Fitting a nanobody to a YokE-like PH domain

A valine on one strand of a YokE-like PH domain-containing protein from Paenisporosarcina offers a binder both a backbone for hydrogen bonding and a nonpolar side chain to lean on. Our 113-residue nanobody sits over it, and each trial mutates the running best. All structures and binding outcomes here come from computation, not measurement.

The target, possibly one domain of the full protein: MNKEQHAMIVYTEVERKIDFYYKLQKIATHHELTITSENVTTARTKFTLNQVLDVSYRPFSSEAGILYLHTNQGVFPFNIHSNPQTFIDTFRSFK

The starting nanobody: EVQLVESGGGVVQPGGSLRLSCVASRISVSLRSMAWYRQTPGNQRDWLATILFFGDKFYADSVKGRFTVSRDNAKNTVYLQMNSLRPEDTALYYCRDQQSDYWGQGTLVTVSS

In silico complex, binder last:
């Protein structure tokens, strides 16, 4: 049986809510962006690998940046705080 | 609570132009990846254009060179300028916040001779 190849990177989403005291709060949650030979999976969507045309990265600072999935359904940004090179290399290896 | 309201649709002749507007509330378009889609009856929604919060713009091949996405942060509004319209551009047009999956109600564009 062949092992399924995959990579994972953690991304964050910041949600702004009005609390009980009518104050704006920022709530950060962590999610996984994963890739296998068949799919790229986000917290909200599972894309087939063919739907994802490219993966690119724009560094925001020395420790953070935005990873983009270029898909036939849009270009989706992901806030990451780690080096995306392994994720990008894995995506490229499947193309 | 989050609302996206499209407007600017209408009837136009082939070769004509329209500008669609998407006014957002409860989110800031300057901090979001905002996009335009269209849908014909019985079909899935087709992605057309995305504007990232950095201002970078991306287009589907079918509209590249004819459509331009933009925004006005002061008005919290995203635009789709549609030029050189064709009958196959006839559809219900939606805007979307790609990061939280909020959709607008749609505005109808009809391109007919």
């Amino acid at each position: 049986m062949n092992k399924e190849q995959h990579a994972m990177i953690v991304y964050t989403e910041v949600e702004r809510k009005i609390d009980f005291y009518y104050k704006l709060q920022k709530i950060a949650t962590h999610h996984e962006l994963t890739i296998t030979s068949e799919n790229v999976t986000t917290a909200r969507t599972k894309f087939t690998l063919n739907q994802v045309l490219d993966v690119s990265y724009r560094p925001f600072s020395s420790e953070a940046g935005i990873l983009y999935l270029h898909t036939n359904q849009g270009v989706f940004p992901f806030n990451i705080h780690s080096n995306p090179q392994t994720f990008i290399d894995t995506f490229r290896s499947f193309k | 609570e989050v609302q996206l309201v499209e407007s600017g649709g209408g009837v136009v002749q082939p070769g004509g132009s329209l500008r669609l507007s998407c006014v957002a509330s409860r989110i800031s378009v300057s901090l979001r990846s905002m996009a335009w889609y269209r849908q014909t009856p019985g079909n899935q929604r087709d992605w057309l254009a995305t504007i990232l919060f950095f201002g970078d713009k991306f287009y589907a091949d079918s509209v590249k060179g004819r459509f331009t996405v933009s925004r006005d942060n002061a008005k919290n509004t995203v635009y789709l300028q549609m030029n050189s319209l064709r009958p196959e551009d006839t559809a219900l047009y939606y805007c979307r916040d790609q990061q939280s999956d909020y959709w607008g109600q749609g505005t109808l564009v009809t391109v007919s001779s």

Numbering runs sequentially along each chain, not by an antibody scheme, making that valine target Val75. The binder meets the site with its framework and its three binding loops, CDR1, CDR2 and CDR3.

What does L52F, an aromatic ring in CDR2, do? Prediction: it scores below the running best, our starting design. Binder Leu52 rests against target Tyr68, but with phenylalanine the nanobody cannot be placed confidently. Although aromatic rings often pair well, this one may lack room.

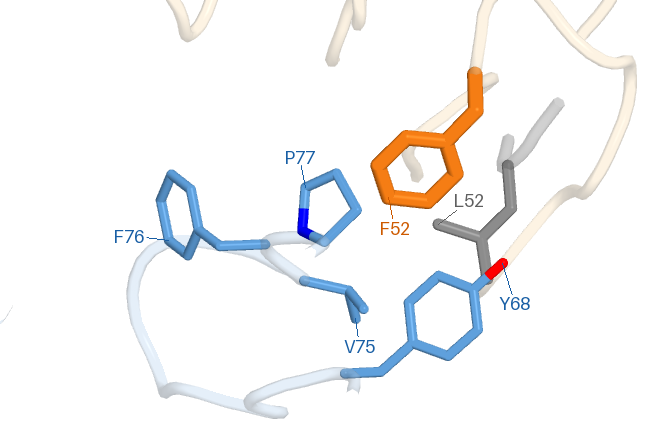
L52F, with the old side chain in gray, the new one in orange, and target Tyr68, Val75, Phe76 and Pro77 in blue. Only one of the repeated predictions is pictured each time, with dashes for its possible hydrogen bonds; the discussion ignores those that don't recur across predictions.

How does R96E, a charge reversal in CDR3, fare? Prediction: it is inferior by the score. Binder Arg96 only grazes target Gln73 and Phe76, yet the glutamate variant has no reliable binding arrangement. Such light contacts do not explain the loss.

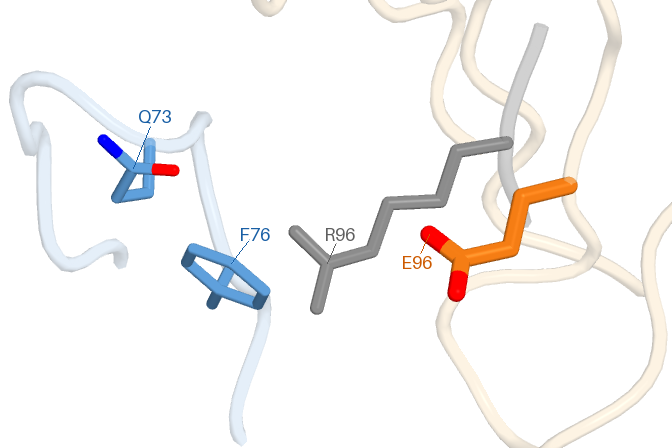
R96E beside target Gln73 and Phe76.

What if F58M trades a CDR2 ring for a flexible chain? Prediction: the variant scores below the running best. Binder Phe58 lies against target His70 and Val75, while methionine leaves the complex uncertain. Being nonpolar is apparently not enough here.

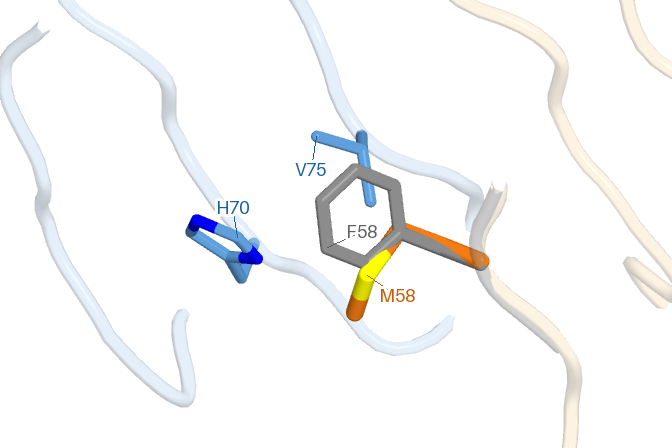
F58M laid onto the earlier design's pose, with target His70 and Val75.

What about R96Q, which makes that CDR3 arginine neutral but polar? Prediction: by the score, it is inferior. Binder Arg96's faint contact with target Gln73 and Phe76 gives way to an unsettled complex. Negative charge was therefore probably not glutamate's only problem.

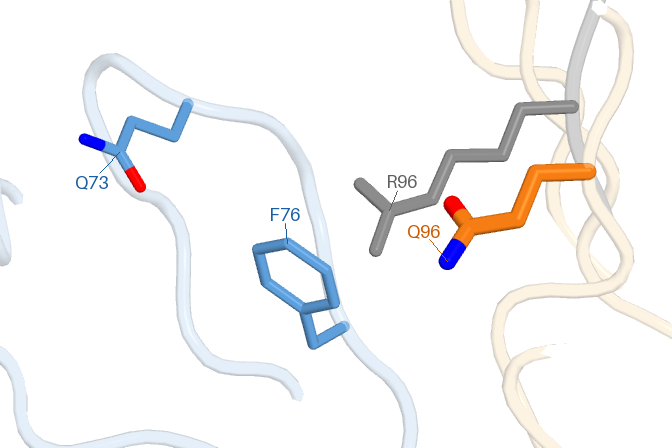
R96Q beside target Gln73 and Phe76.

How does F58N, a small polar amide in CDR2, compare? Prediction: it scores below the running best. No dependable pose emerges. Neither asparagine nor methionine has a broad aromatic face, which may be what target His70 and Val75 favor, so binder Phe58 stays.

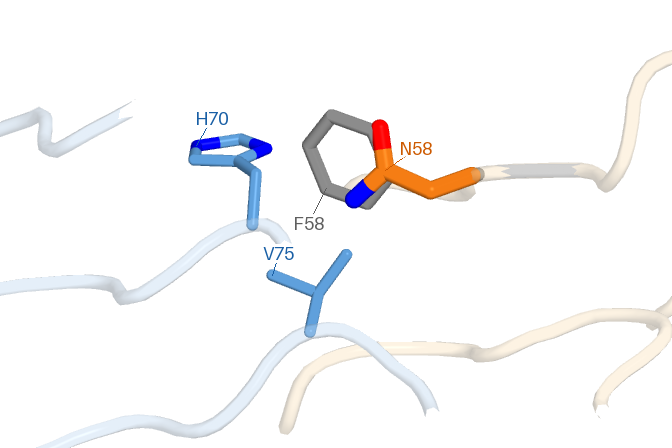
F58N laid onto the earlier design's pose, with target His70 and Val75.

What happens when D56H swaps a CDR2 acid for histidine? Prediction: the result is inferior by the score. Binder Asp56 forms a salt bridge with target Arg58, whereas the variant cannot be positioned reliably. Histidine has no negative charge to offer the arginine, a likely reason.

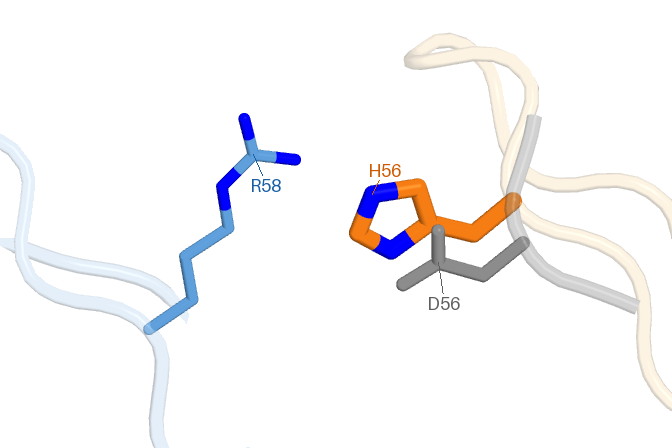
D56H beside target Arg58.

Does R96L, a nonpolar side chain in CDR3, suit the site? Prediction: leucine scores below arginine. The binder's placement becomes doubtful. Arginine outdoes acidic, polar and nonpolar replacements while merely brushing target Gln73 and Phe76, so it may support the binder's own loop, though the contacts cannot show that.

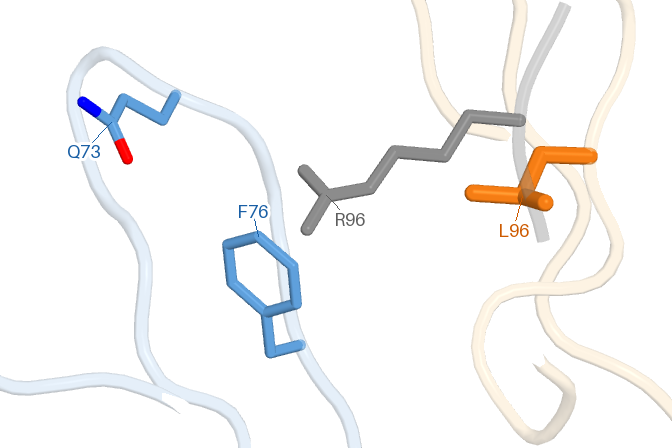
R96L beside target Gln73 and Phe76.

What does Q98K do by adding a positive charge to CDR3? Prediction: it is inferior to the running best by the score. Binder Gln98 hydrogen-bonds to the backbone of target Val75 and leans on target Phe76; with lysine, no trustworthy arrangement appears. An amide can both donate and accept hydrogen bonds, and the longer, charged lysine may be unable to copy its fit.

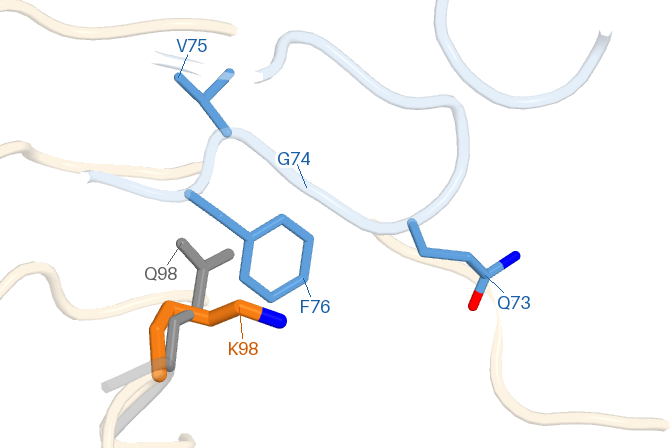
Q98K laid onto the earlier design's pose, with target Gln73, Gly74, Val75 and Phe76.

How about D56V, a branched nonpolar residue in CDR2? Prediction: the variant scores below the running best. Its pose is uncertain, and valine cannot reproduce binder Asp56's salt bridge to target Arg58. As with histidine, the missing charge is a plausible cause.

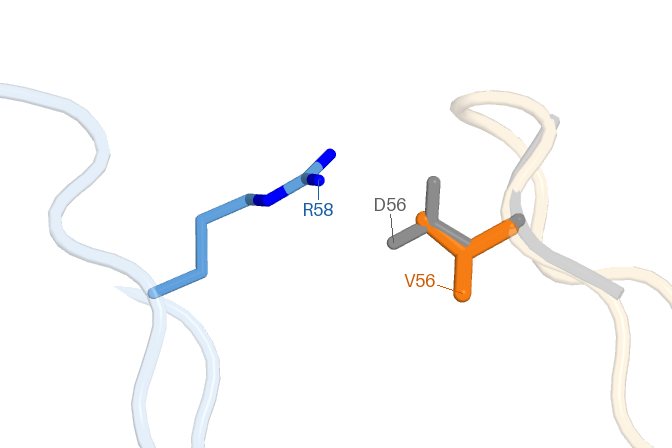
D56V laid onto the earlier design's pose, with target Arg58.

What if L52W puts tryptophan in CDR2? Prediction: by the score, tryptophan is inferior. Where binder Leu52 meets target Tyr68, the double ring yields no convincing complex. Together with phenylalanine, this suggests that space is limited.

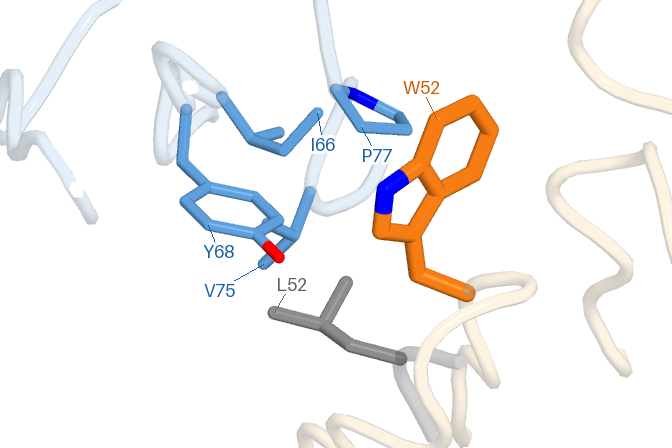
L52W among target Ile66, Tyr68, Val75 and Pro77.

What if L52T puts threonine there? Prediction: it scores above the starting design and becomes the running best. Binder Thr52 rests against target Tyr68 just as leucine does. Its smaller, partly polar side chain may fit more comfortably, which agrees with the losses for both bulky rings.

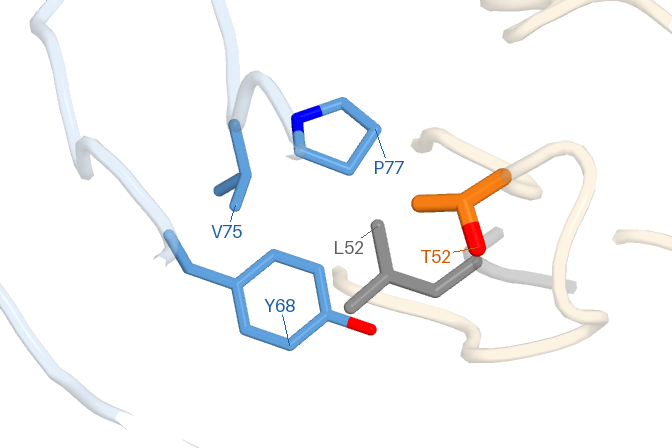
L52T beside target Tyr68, Val75 and Pro77.

How does F53Q, an amide in place of the neighboring ring, fare? Prediction: it is superior by the score and is carried forward. Binder Phe53 touches target Ile66 in the starting design but has no consistent partner in the running best, and Gln53 only skims target Pro77. Meanwhile, binder Phe54 exchanges its contacts with target Arg58 and Phe60 for Pro77 and Asn79. The gain may come from that rearrangement, or from shedding an idle nonpolar ring.

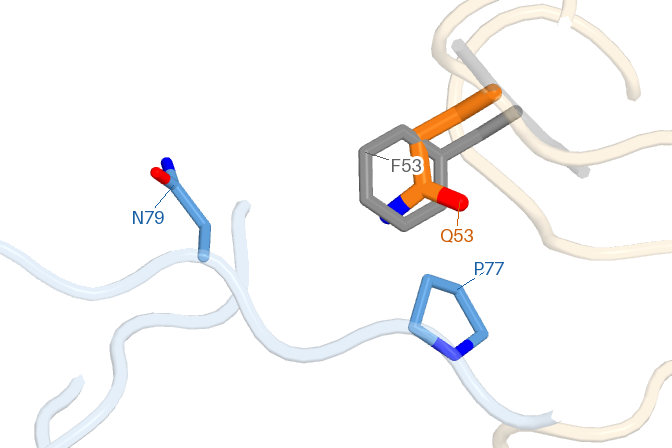
F53Q beside target Pro77 and Asn79.

What does F54G, a glycine in CDR2, do? Prediction: it scores far below the running best. Binder Phe54 covers target Ile66, Pro77 and Asn79, whereas glycine makes only a hydrogen bond from its backbone to target Arg58. Elsewhere, binder Thr52 gains packing against target Tyr68, binder Gln53 hydrogen-bonds to target Asn79, and binder Arg32 no longer sits near the like-charged target Arg44. Losing the ring, and perhaps loosening the loop, apparently outweighs all of this.

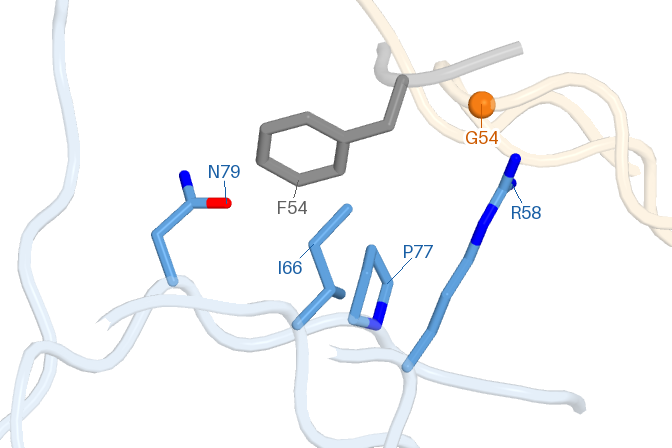
F54G among target Arg58, Ile66, Pro77 and Asn79.

What happens when D56P brings proline into CDR2? Prediction: the variant is far inferior by the score. Binder Asp56 now touches and hydrogen-bonds to target Tyr68 besides pairing with target Arg58. Proline, which gives no reliable pose, can supply neither polar interaction and may also distort the loop.

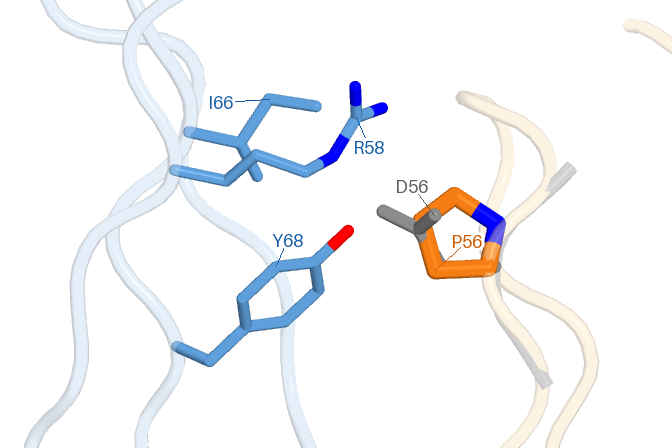
D56P laid onto the earlier design's pose, with target Arg58, Ile66 and Tyr68.

How does T50K, a long positive side chain in CDR2, compare? Prediction: lysine scores far below threonine. Binder Thr50 just reaches target Val75, and the mutation leaves the complex unresolved. Lysine may crowd the interface or force a charge against nonpolar surface.

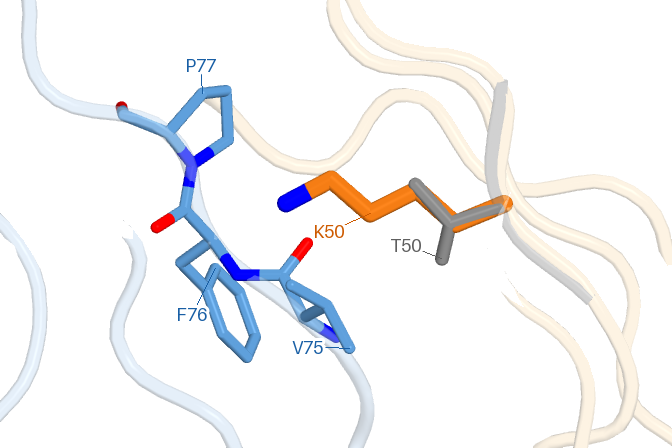
T50K laid onto the earlier design's pose, with target Val75, Phe76 and Pro77.

What does F54Y do by adding a hydroxyl to a CDR2 ring? Prediction: it scores above the running best and replaces it. Binder Tyr54 keeps the contacts with target Ile66 and Pro77, trades target Asn79 for Phe60, and hydrogen-bonds through its backbone to target Arg58. Binder Thr52 gains packing and a hydrogen bond with target Tyr68, and the close approach of binder Arg32 to target Arg44 disappears. Glycine brings several of the same changes, so tyrosine's advantage may lie in making them while keeping a ring. The contacts show no direct role for its hydroxyl.

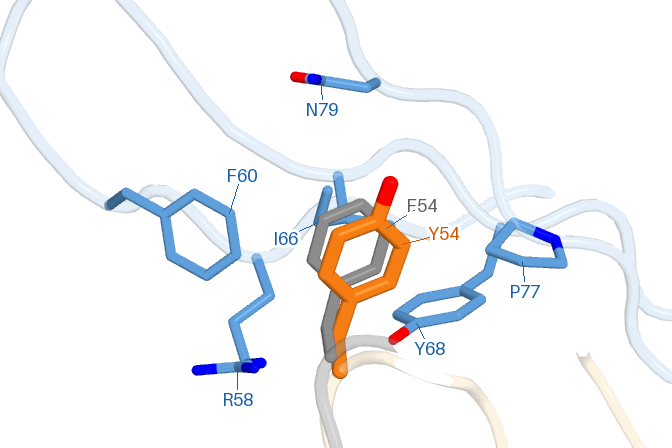
F54Y among target Arg58, Phe60, Ile66, Tyr68, Pro77 and Asn79.

What about S33K, a lysine in CDR1? Prediction: by the score, it is far inferior to the running best. Binder Ser33 sits against target Pro77, and the lysine variant cannot be placed with any assurance. A spot that suits serine probably has little room for a long, charged chain.

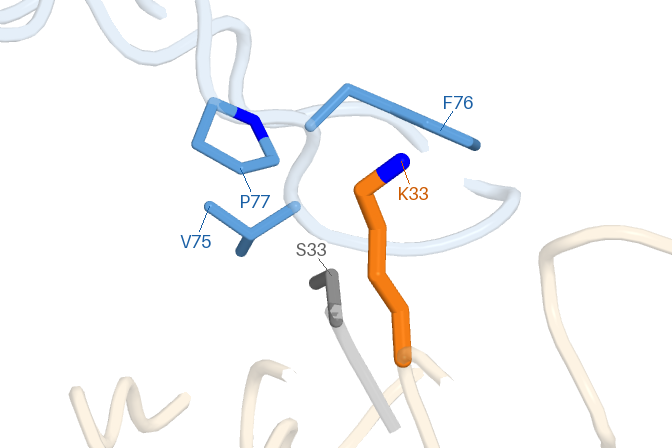
S33K beside target Val75, Phe76 and Pro77.

The overall best design is L52T+F53Q+F54Y. It scores far above the starting nanobody, and its interface is predicted with moderate confidence.

Its sequence: EVQLVESGGGVVQPGGSLRLSCVASRISVSLRSMAWYRQTPGNQRDWLATITQYGDKFYADSVKGRFTVSRDNAKNTVYLQMNSLRPEDTALYYCRDQQSDYWGQGTLVTVSS

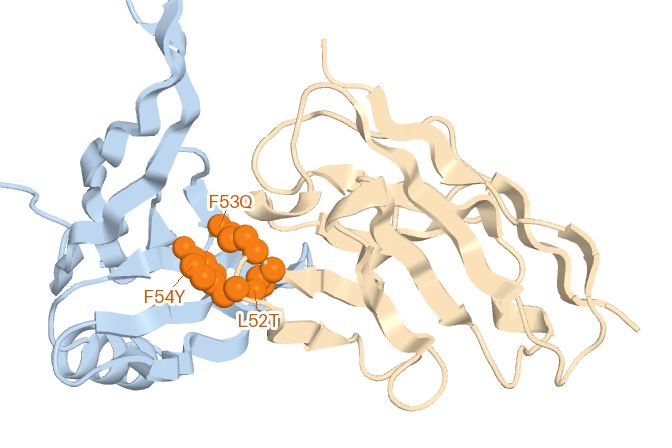
The whole final complex, with the target in pale blue, the binder in pale orange and the L52T+F53Q+F54Y side chains as orange spheres.

The predictions favor a binder that grips the backbone around target Val75 and covers the side chains nearby. Binder Tyr37 and Gln98 hydrogen-bond to the backbones of target Gln73 and Val75 respectively, and binder Trp47 lies across that stretch. Binder Leu31 meets target Arg16, and the backbone of binder Gln99 bonds to target Arg44. Of these, only position 98 is tested, and it prefers glutamine to lysine.

In the binder's CDR2, the predictions favor a small threonine at 52 against target Tyr68, glutamine over phenylalanine at 53, and a ring at 54, preferably tyrosine, over target Phe60, Ile66 and Pro77. They also favor aspartate at binder position 56 for target Arg58 and Tyr68, and phenylalanine at binder position 58 for target His70 and Val75. They disfavor bulky rings at binder position 52, glycine at 54, loss of the acid at 56 or the ring at 58, lysine at 33 or 50, and each replacement tried for binder Arg96, however light its contact with the target.